Mutating a minibinder against a NADAR family protein

Target, a NADAR family protein: MTEEIRFYRAVGPYGFLSNLYRQPLFFEGRFFRSAEDAYQYGKPRKTEVADWLVAAPSPHLCAAAAHALFAFDVRPDWNQIKLERMRQVLRAKFTQHRELKLSLLQTGDARLIEESATDAFWGIGKTRKGKNMLGVLLMEIRQELREEKDGR

Starting binder: MRIRLDGVTVDAPYDEAVRRRAASGIVEIPVVPVDADDPDDVWLVISAERPATGEVTRVFARVPDGTIRVGALTIHRDGDTATITWD

Modelled complex:
């Protein structure tokens, strides 16, 4: 009963769990090509920098660019709000696309683990001891969707 | 890939963000492969601040063999080595 699903980037049968998966979603009054773009758009304090991030050739490069931002370009409260922003983005992703909702539910009770070597907050990091907060949020949303489907 | 910036050479493994302070300025250069199956198909994501002026340059640069100019930067790639200079 402790099955694990490990995912990294938008490849393979579980690539849909990655923020890099190219599925347009509507968030904060506009469309984004991926959850990654939607999430990172909120990180810069200036709209022109946010627009530069989502103009990246790919969601992967959008993420890299966001990690390369100078501290003065990042909103000062980012660390306080980023978890809830990601939750709202992921909720949009999995409620707006029925096939993704069903695919997420089909993961059952498996632990969902982002195998990022470079991110110990969202993934498990190089030491594999990271917080895996992306996996945590995905499992929380899976449970929310399961309760909604049960009709209460 | 090897990145040369102001005479300093660093090894930048693919699929890893690498940030380096150059002797002539502050330069952060994540190295991100575009395609894991083709290590020669490389993008650089560059956020750079020119030290003399404080000018900030932010670019996405696909780096083929040869020389390209993007923003305030010139990038010259020769095989597995890319040299980045301010214009």

All structures and effects described here are model predictions, and none has been checked by experiment.

Ser47Tyr + Val59Phe + Phe60Trp ranked worse than the starting binder, which remained the template. Tyr47 traded serine's hydrogen bond to the backbone of target Ala68 for bonds to target Asp73 and the Phe70 backbone. Trp60 kept phenylalanine's hydrophobic partners and added a bond to the target's Trp52 backbone, while position 59 still only grazed the target. Binder Val32 and Val56 lost contacts, so the larger rings may have disturbed the fit nearby.

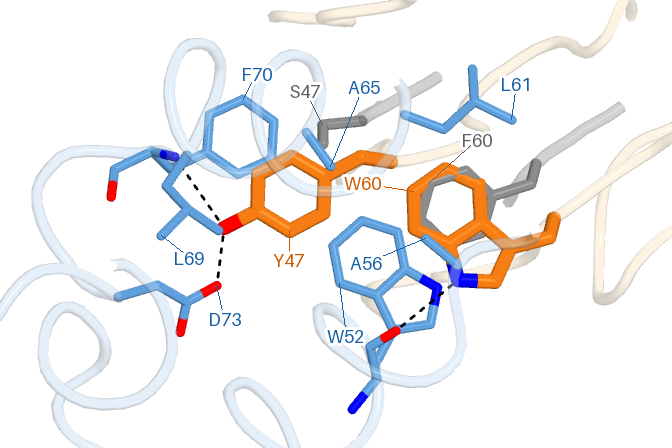
Phe60Trp and Ser47Tyr near target Trp52, Leu61, Phe70 and Asp73, with old side chains gray, new ones orange and target residues blue. The close-ups each come from a single predicted structure, whose polar contacts are dashed; some don't hold up in repeat predictions, and the text doesn't count them.

Arg19Lys + Arg58Glu was far less likely to bind, by the model, which found no reliable placement for it. In the template, Arg19 hydrogen-bonded to the backbone of target His67, and Arg58 lay against target Trp52 and formed a salt bridge with Asp73. Glutamate would put like charges together there, a plausible cause, though the shorter lysine may also have mattered.

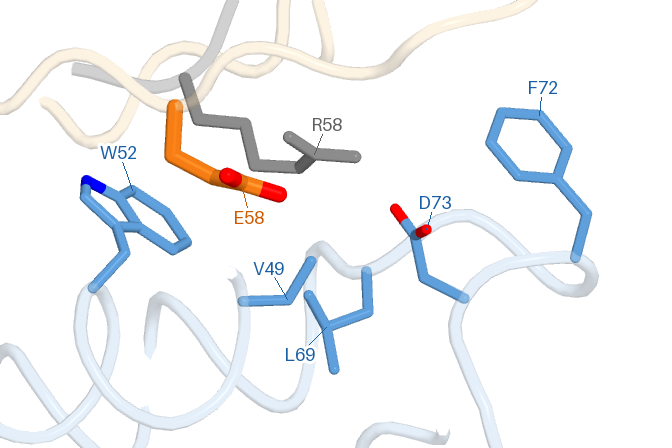
Arg58Glu laid onto the template's pose, near target Trp52, Phe72 and Asp73.

Arg19Glu + Phe60Trp also ranked far worse and gave no trustworthy complex. Glutamate cannot donate the hydrogen bond that arginine offered the target's backbone, and tryptophan needs more room than phenylalanine. Their effects could not be separated.

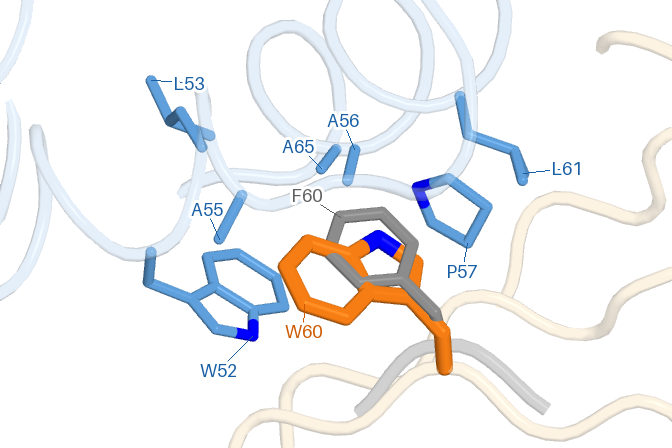
Phe60Trp with target Trp52, Ala56, Pro57, Leu61 and Ala65.

For Val45Phe + Val59Ala + Phe60Leu, predicted affinity decreased sharply, and the binding mode was again uncertain. Binder Val45 had fitted against Ala64 and Ala65 on a target helix, where a ring might not have had room. Leucine may also have covered less of the hydrophobic patch under binder Phe60.

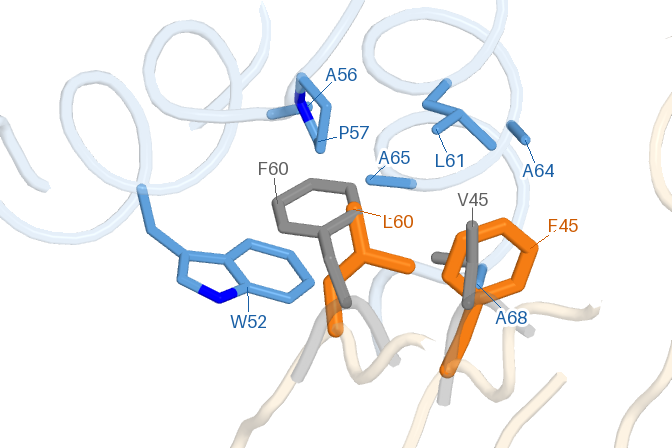
Phe60Leu and Val45Phe with target Trp52, Leu61, Ala64 and Ala65.

Ser47Asn was expected to enhance affinity and became the template. On the binder's fifth strand, asparagine kept serine's hydrogen bond to the backbone of target Ala68 and its contact with Phe70. The slightly longer amide may have reached that backbone more comfortably, but no new partner explained the gain.

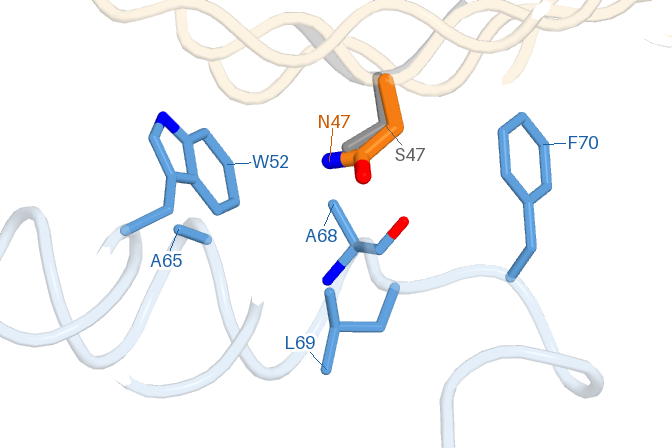
Ser47Asn beside target Ala68, Leu69 and Phe70.

The predicted effect of Phe60Val was negative. From the sixth strand, phenylalanine had spanned target Trp52, Ala56, Pro57, Leu61 and Ala65, whereas valine reached only Trp52 and Leu61. The binder shifted, and its Asp15 lost a salt bridge to target Arg9. This single mutation suggested that the ring both filled the patch and helped position the binder.

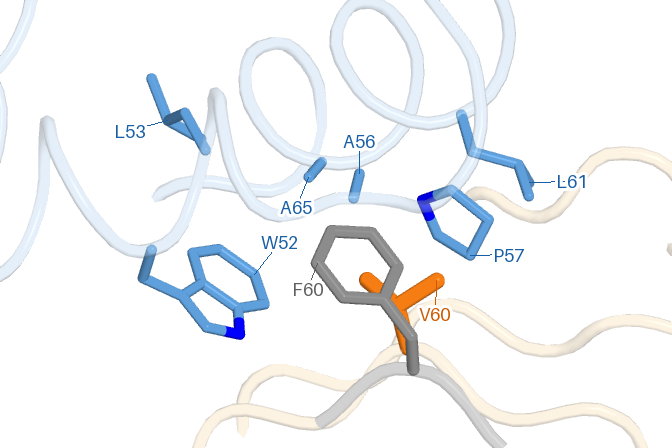
Phe60Val among target Trp52, Ala56, Pro57, Leu61 and Ala65.

Pro30Met + Asn47Tyr ranked worse than the template. Met30, on the fourth strand, kept proline's contact with target Ala64 but lost Ala68. Tyr47 spread over target Trp52, Ala68, Leu69 and Phe70 without the backbone hydrogen bond, and binder Val45 came off Trp52. The extra bulk may have displaced existing packing.

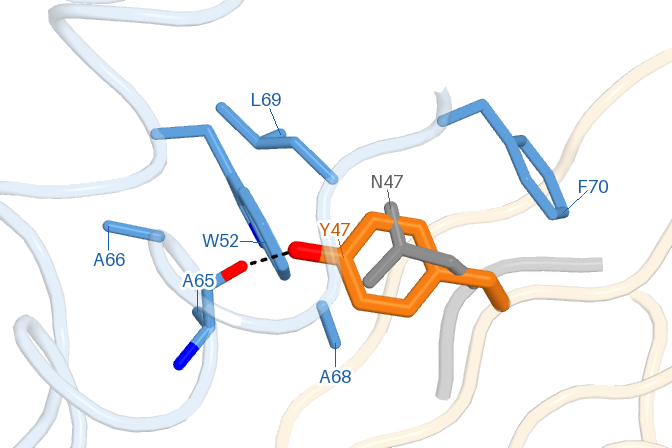
Asn47Tyr near target Trp52, Ala68, Leu69 and Phe70.

Glu28Asp + Asn47Val left predicted affinity about unchanged and was not kept. The shorter Asp28 no longer reached target Ala68. Val47 could not hydrogen-bond through its side chain, but nestled against target Trp52, Ala68 and Phe70. Compact hydrophobic packing could apparently stand in for the bond, unless the two mutations offset each other.

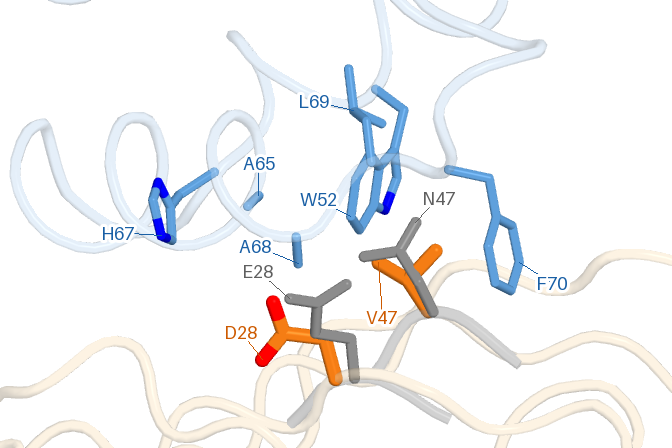
Asn47Val and Glu28Asp with target Trp52, His67, Ala68 and Phe70.

Val10Ala + Pro30Ala + Glu49Arg was more likely to bind, by the model, and was carried forward. Position 10 stayed off the interface, and Ala30 only brushed target Ala64. Arg49 lay on target Phe70 and Phe72 as glutamate had, and a cation generally suits aromatic faces better. Binder Ala17 also settled onto target His67 and Ala68, and Asn47 reached Trp52. No single mutation could be credited.

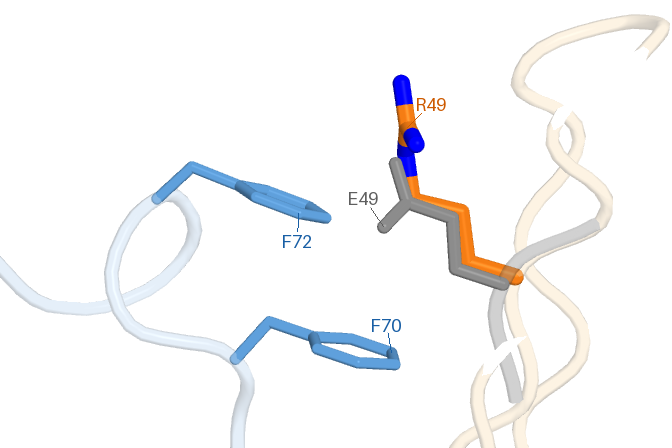
Glu49Arg against target Phe70 and Phe72.

Val32Thr was expected to reduce affinity greatly. Threonine is nearly the same shape as valine and still touched target His60 and Leu61, but it swaps a methyl for a hydroxyl. That group gained no hydrogen bond, so burying it was probably costly. Binder Ala17, Glu28 and Asn47 lost contacts too.

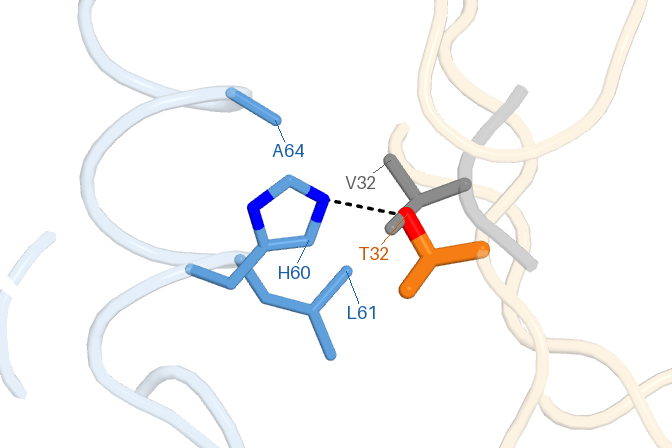
Val32Thr beside target His60, Leu61 and Ala64.

With Ala17Val + Ala30Leu + Phe60Lys, the design ranked far worse. Val17 kept target His67 but lost Ala68, and Leu30 rested on Ala64. Lys60 bonded to the backbone of target Trp52 but gave up Pro57 and Ala65. A flexible, charged chain was probably a poor substitute for a ring on this nonpolar patch, although the other mutations may have contributed.

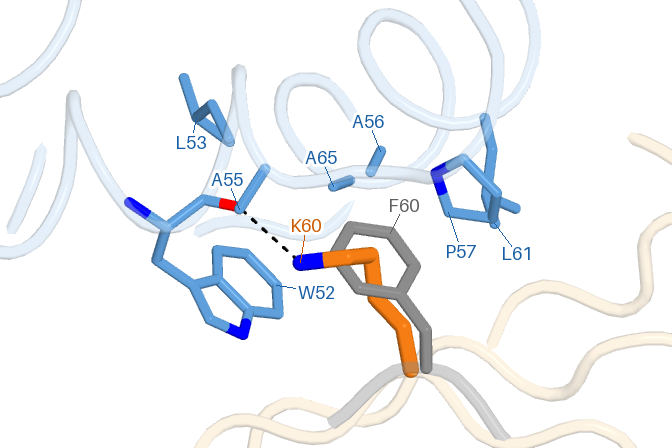
Phe60Lys among target Trp52, Ala56, Pro57, Leu61 and Ala65.

Asn47Tyr + Arg58Phe had a strongly negative predicted effect. Phe58 still touched target Trp52, but arginine's salt bridge to Asp73 was gone, as was the backbone hydrogen bond to Trp52. Tyr47 bonded to target Asp73 instead of the Ala68 backbone. A neutral hydroxyl may not have made up for the missing positive charge.

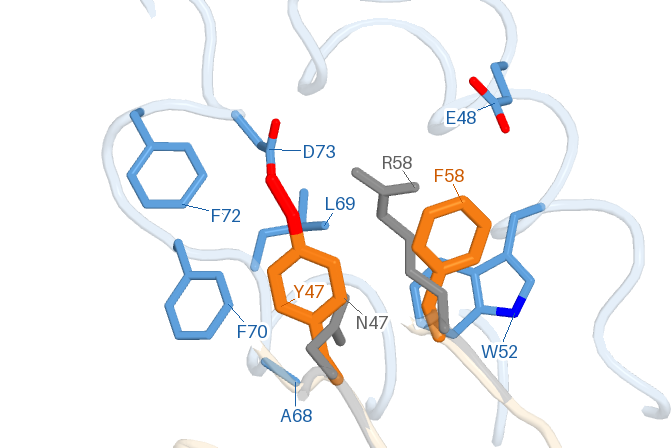
Asn47Tyr and Arg58Phe with target Glu48, Trp52, Phe70 and Asp73.

Predicted affinity decreased with Ala17Phe. Alanine in this binder loop had sat against target His67 and Ala68. The ring kept His67 but exchanged Ala68 for Ala64, and binder Asn47 lost target Trp52, suggesting that a large side chain here nudged the binder out of its fit.

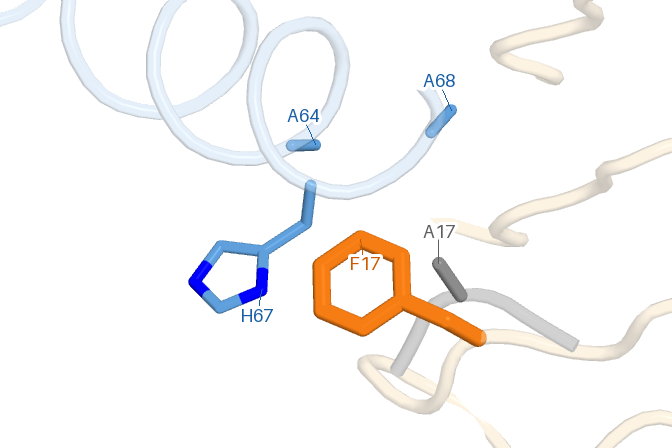
Ala17Phe near target Ala64, His67 and Ala68.

Ile29Val + Ala52Arg ranked about level with the template and was not adopted. Neither binder position made lasting contact with the target before or after, consistent with a neutral result.

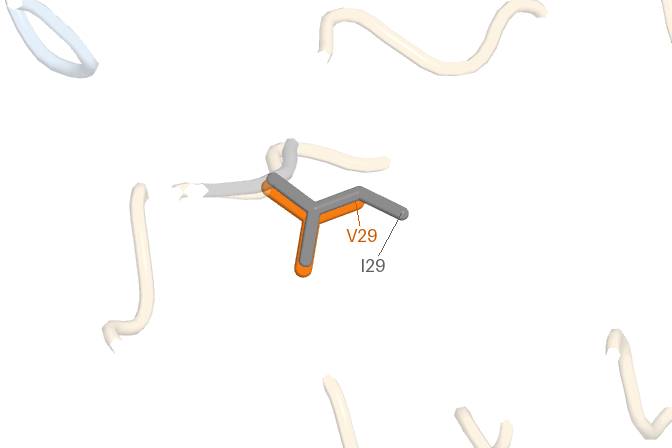
Ile29Val, with no target residue near enough to show.

Asp41Ala + Ala52Arg ranked better and became the template, although neither binder loop position had a stable target contact. Elsewhere, binder Arg19 gained hydrogen bonds to the backbone of target His67 and Leu69, and Ala30 met Ala68, while binder Ala17 and Ile26 lost contacts. Both mutations made the binder less negative, which may have helped indirectly. Ala52Arg had brought no gain alongside Ile29Val, pointing to Asp41Ala or the combination, but the contacts did not reveal a mechanism.

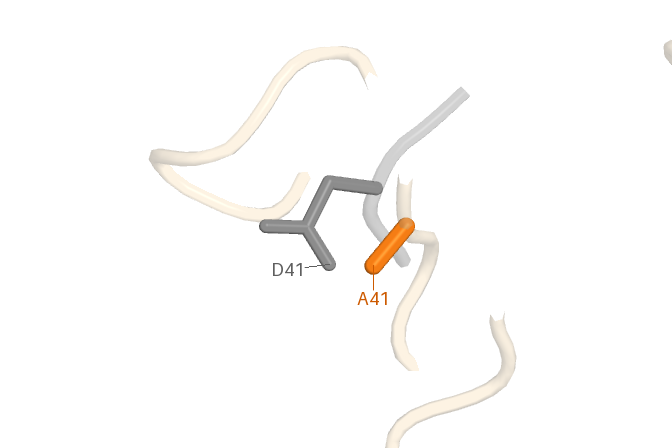
Asp41Ala, with no target residue in range.

The model rated Arg19Pro + Ala30Leu + Val34Ala far less likely to bind. Proline removed the hydrogen bonds to the target's His67 and Leu69 backbone, and it is also a poor fit within a strand. Leu30 touched target Ala64 instead of Ala68, and Ala34 fell short of His60 and Leu61, which valine had covered. Any of these changes could have hurt.

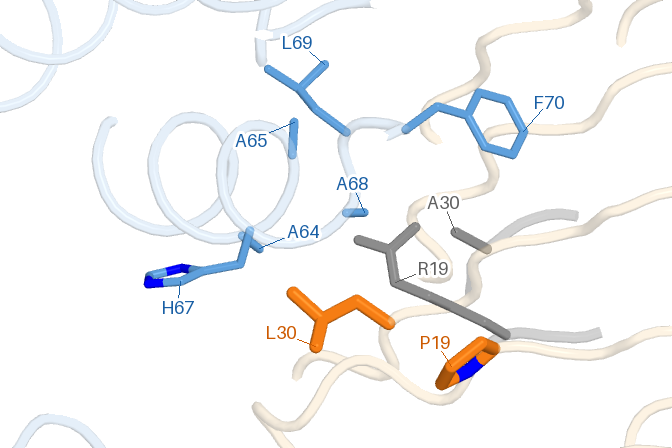
Arg19Pro and Ala30Leu with target Ala64, His67, Ala68 and Leu69.

Glu28Val + Ala48Leu lowered predicted affinity substantially. Val28 lost glutamate's contact with target Phe70, while binder position 48 only skimmed that ring with either side chain. Binder Ala30 and Val32 also lost packing on the target helix. The direct changes looked modest for so large a drop, and the cause remained unclear.

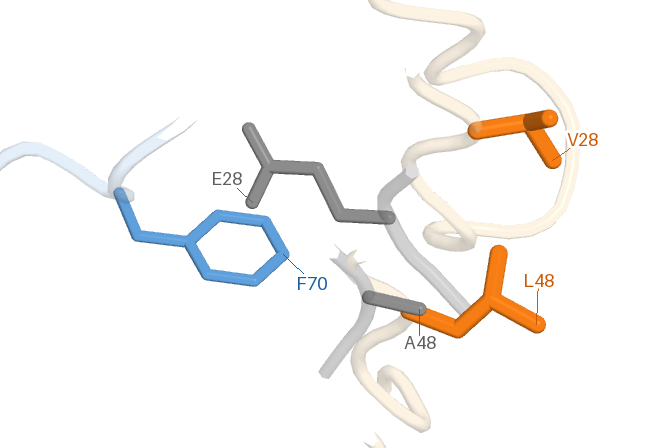
Glu28Val and Ala48Leu near target Phe70, with the old binder laid onto the new pose.

Asp15Glu + Glu28Leu + Arg58Tyr ranked far below the template. Glu15 lost aspartate's salt bridge to target Arg9 and hydrogen bond to His60, and Leu28 left Phe70. Tyr58 packed broadly and hydrogen-bonded to target Asp73 and the Phe70 backbone, but gave up the salt bridge that arginine made with target Glu48 in this template. The binder shifted, and the new contacts apparently did not compensate for the lost charge pairs.

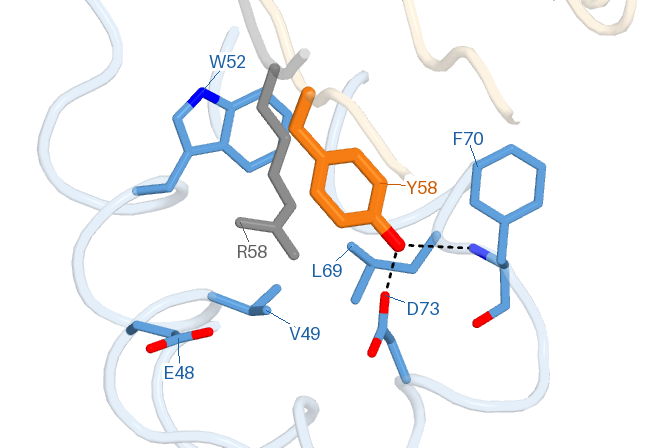
Arg58Tyr among target Glu48, Trp52, Leu69, Phe70 and Asp73.

Arg69Glu was expected to reduce affinity. This position on the binder's seventh strand had no lasting target contact with either residue. Even so, binder Arg19 lost its backbone bonds and Ala30 left target Ala68, while binder Ala17 and Ile26 regained their earlier contacts. The added negative charge may have acted indirectly, but local contacts could not explain it.

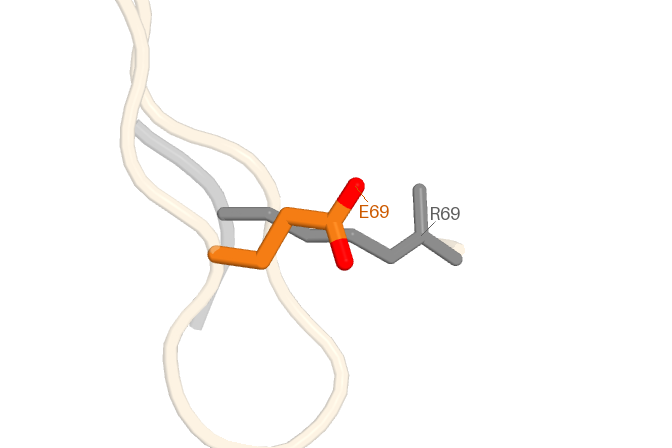
Arg69Glu, with no target residue close by.

The best design overall carried Val10Ala + Pro30Ala + Asp41Ala + Ser47Asn + Glu49Arg + Ala52Arg. It ranked far better than the starting binder, and its interface was predicted with confidence.

Final binder: MRIRLDGVTADAPYDEAVRRRAASGIVEIAVVPVDADDPDAVWLVINARRPRTGEVTRVFARVPDGTIRVGALTIHRDGDTATITWD

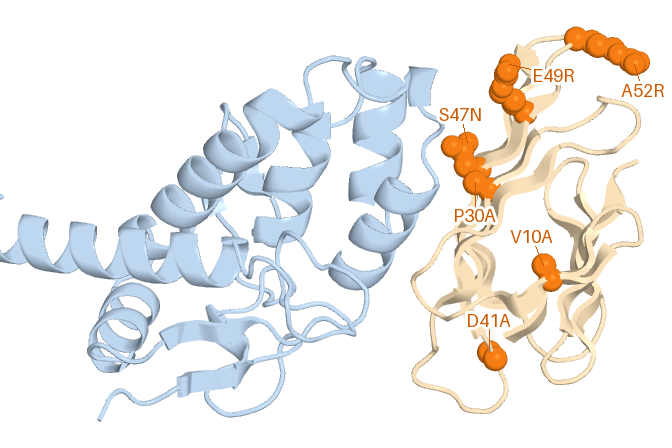
The whole final complex, with the target pale blue, the binder pale orange and side chains that differ from the start as orange spheres.

The predictions favored a hydrophobic center of closely matched size. Binder Phe60 covered the target's patch from Trp52 to Ala65, supported by binder Trp43 and Val45, and every mutant replacing it fell behind. Binder Val32 and Val34 lay along the target helix from His60 to Ala68, where even threonine at 32 was strongly disfavored. Small residues were preferred at binder positions 17 and 30, and a compact one at 47, where asparagine bonded to the target's Ala68 backbone and valine appeared tolerable.

Around that center, the favored binder residues were Arg58 by target Trp52 and the acidic Glu48 and Asp73, Arg19 at the His67 and Leu69 backbone, and Asp15 by Arg9. Binder Glu28 and Arg49 covered target Phe70. The evidence for these came from combined mutations, so their individual value was less certain. The predictions argued against adding bulk at 17, 30 or 47, burying an unpaired polar group at 32 and giving up the arginines, and more tentatively against making the binder more negative, even away from the interface.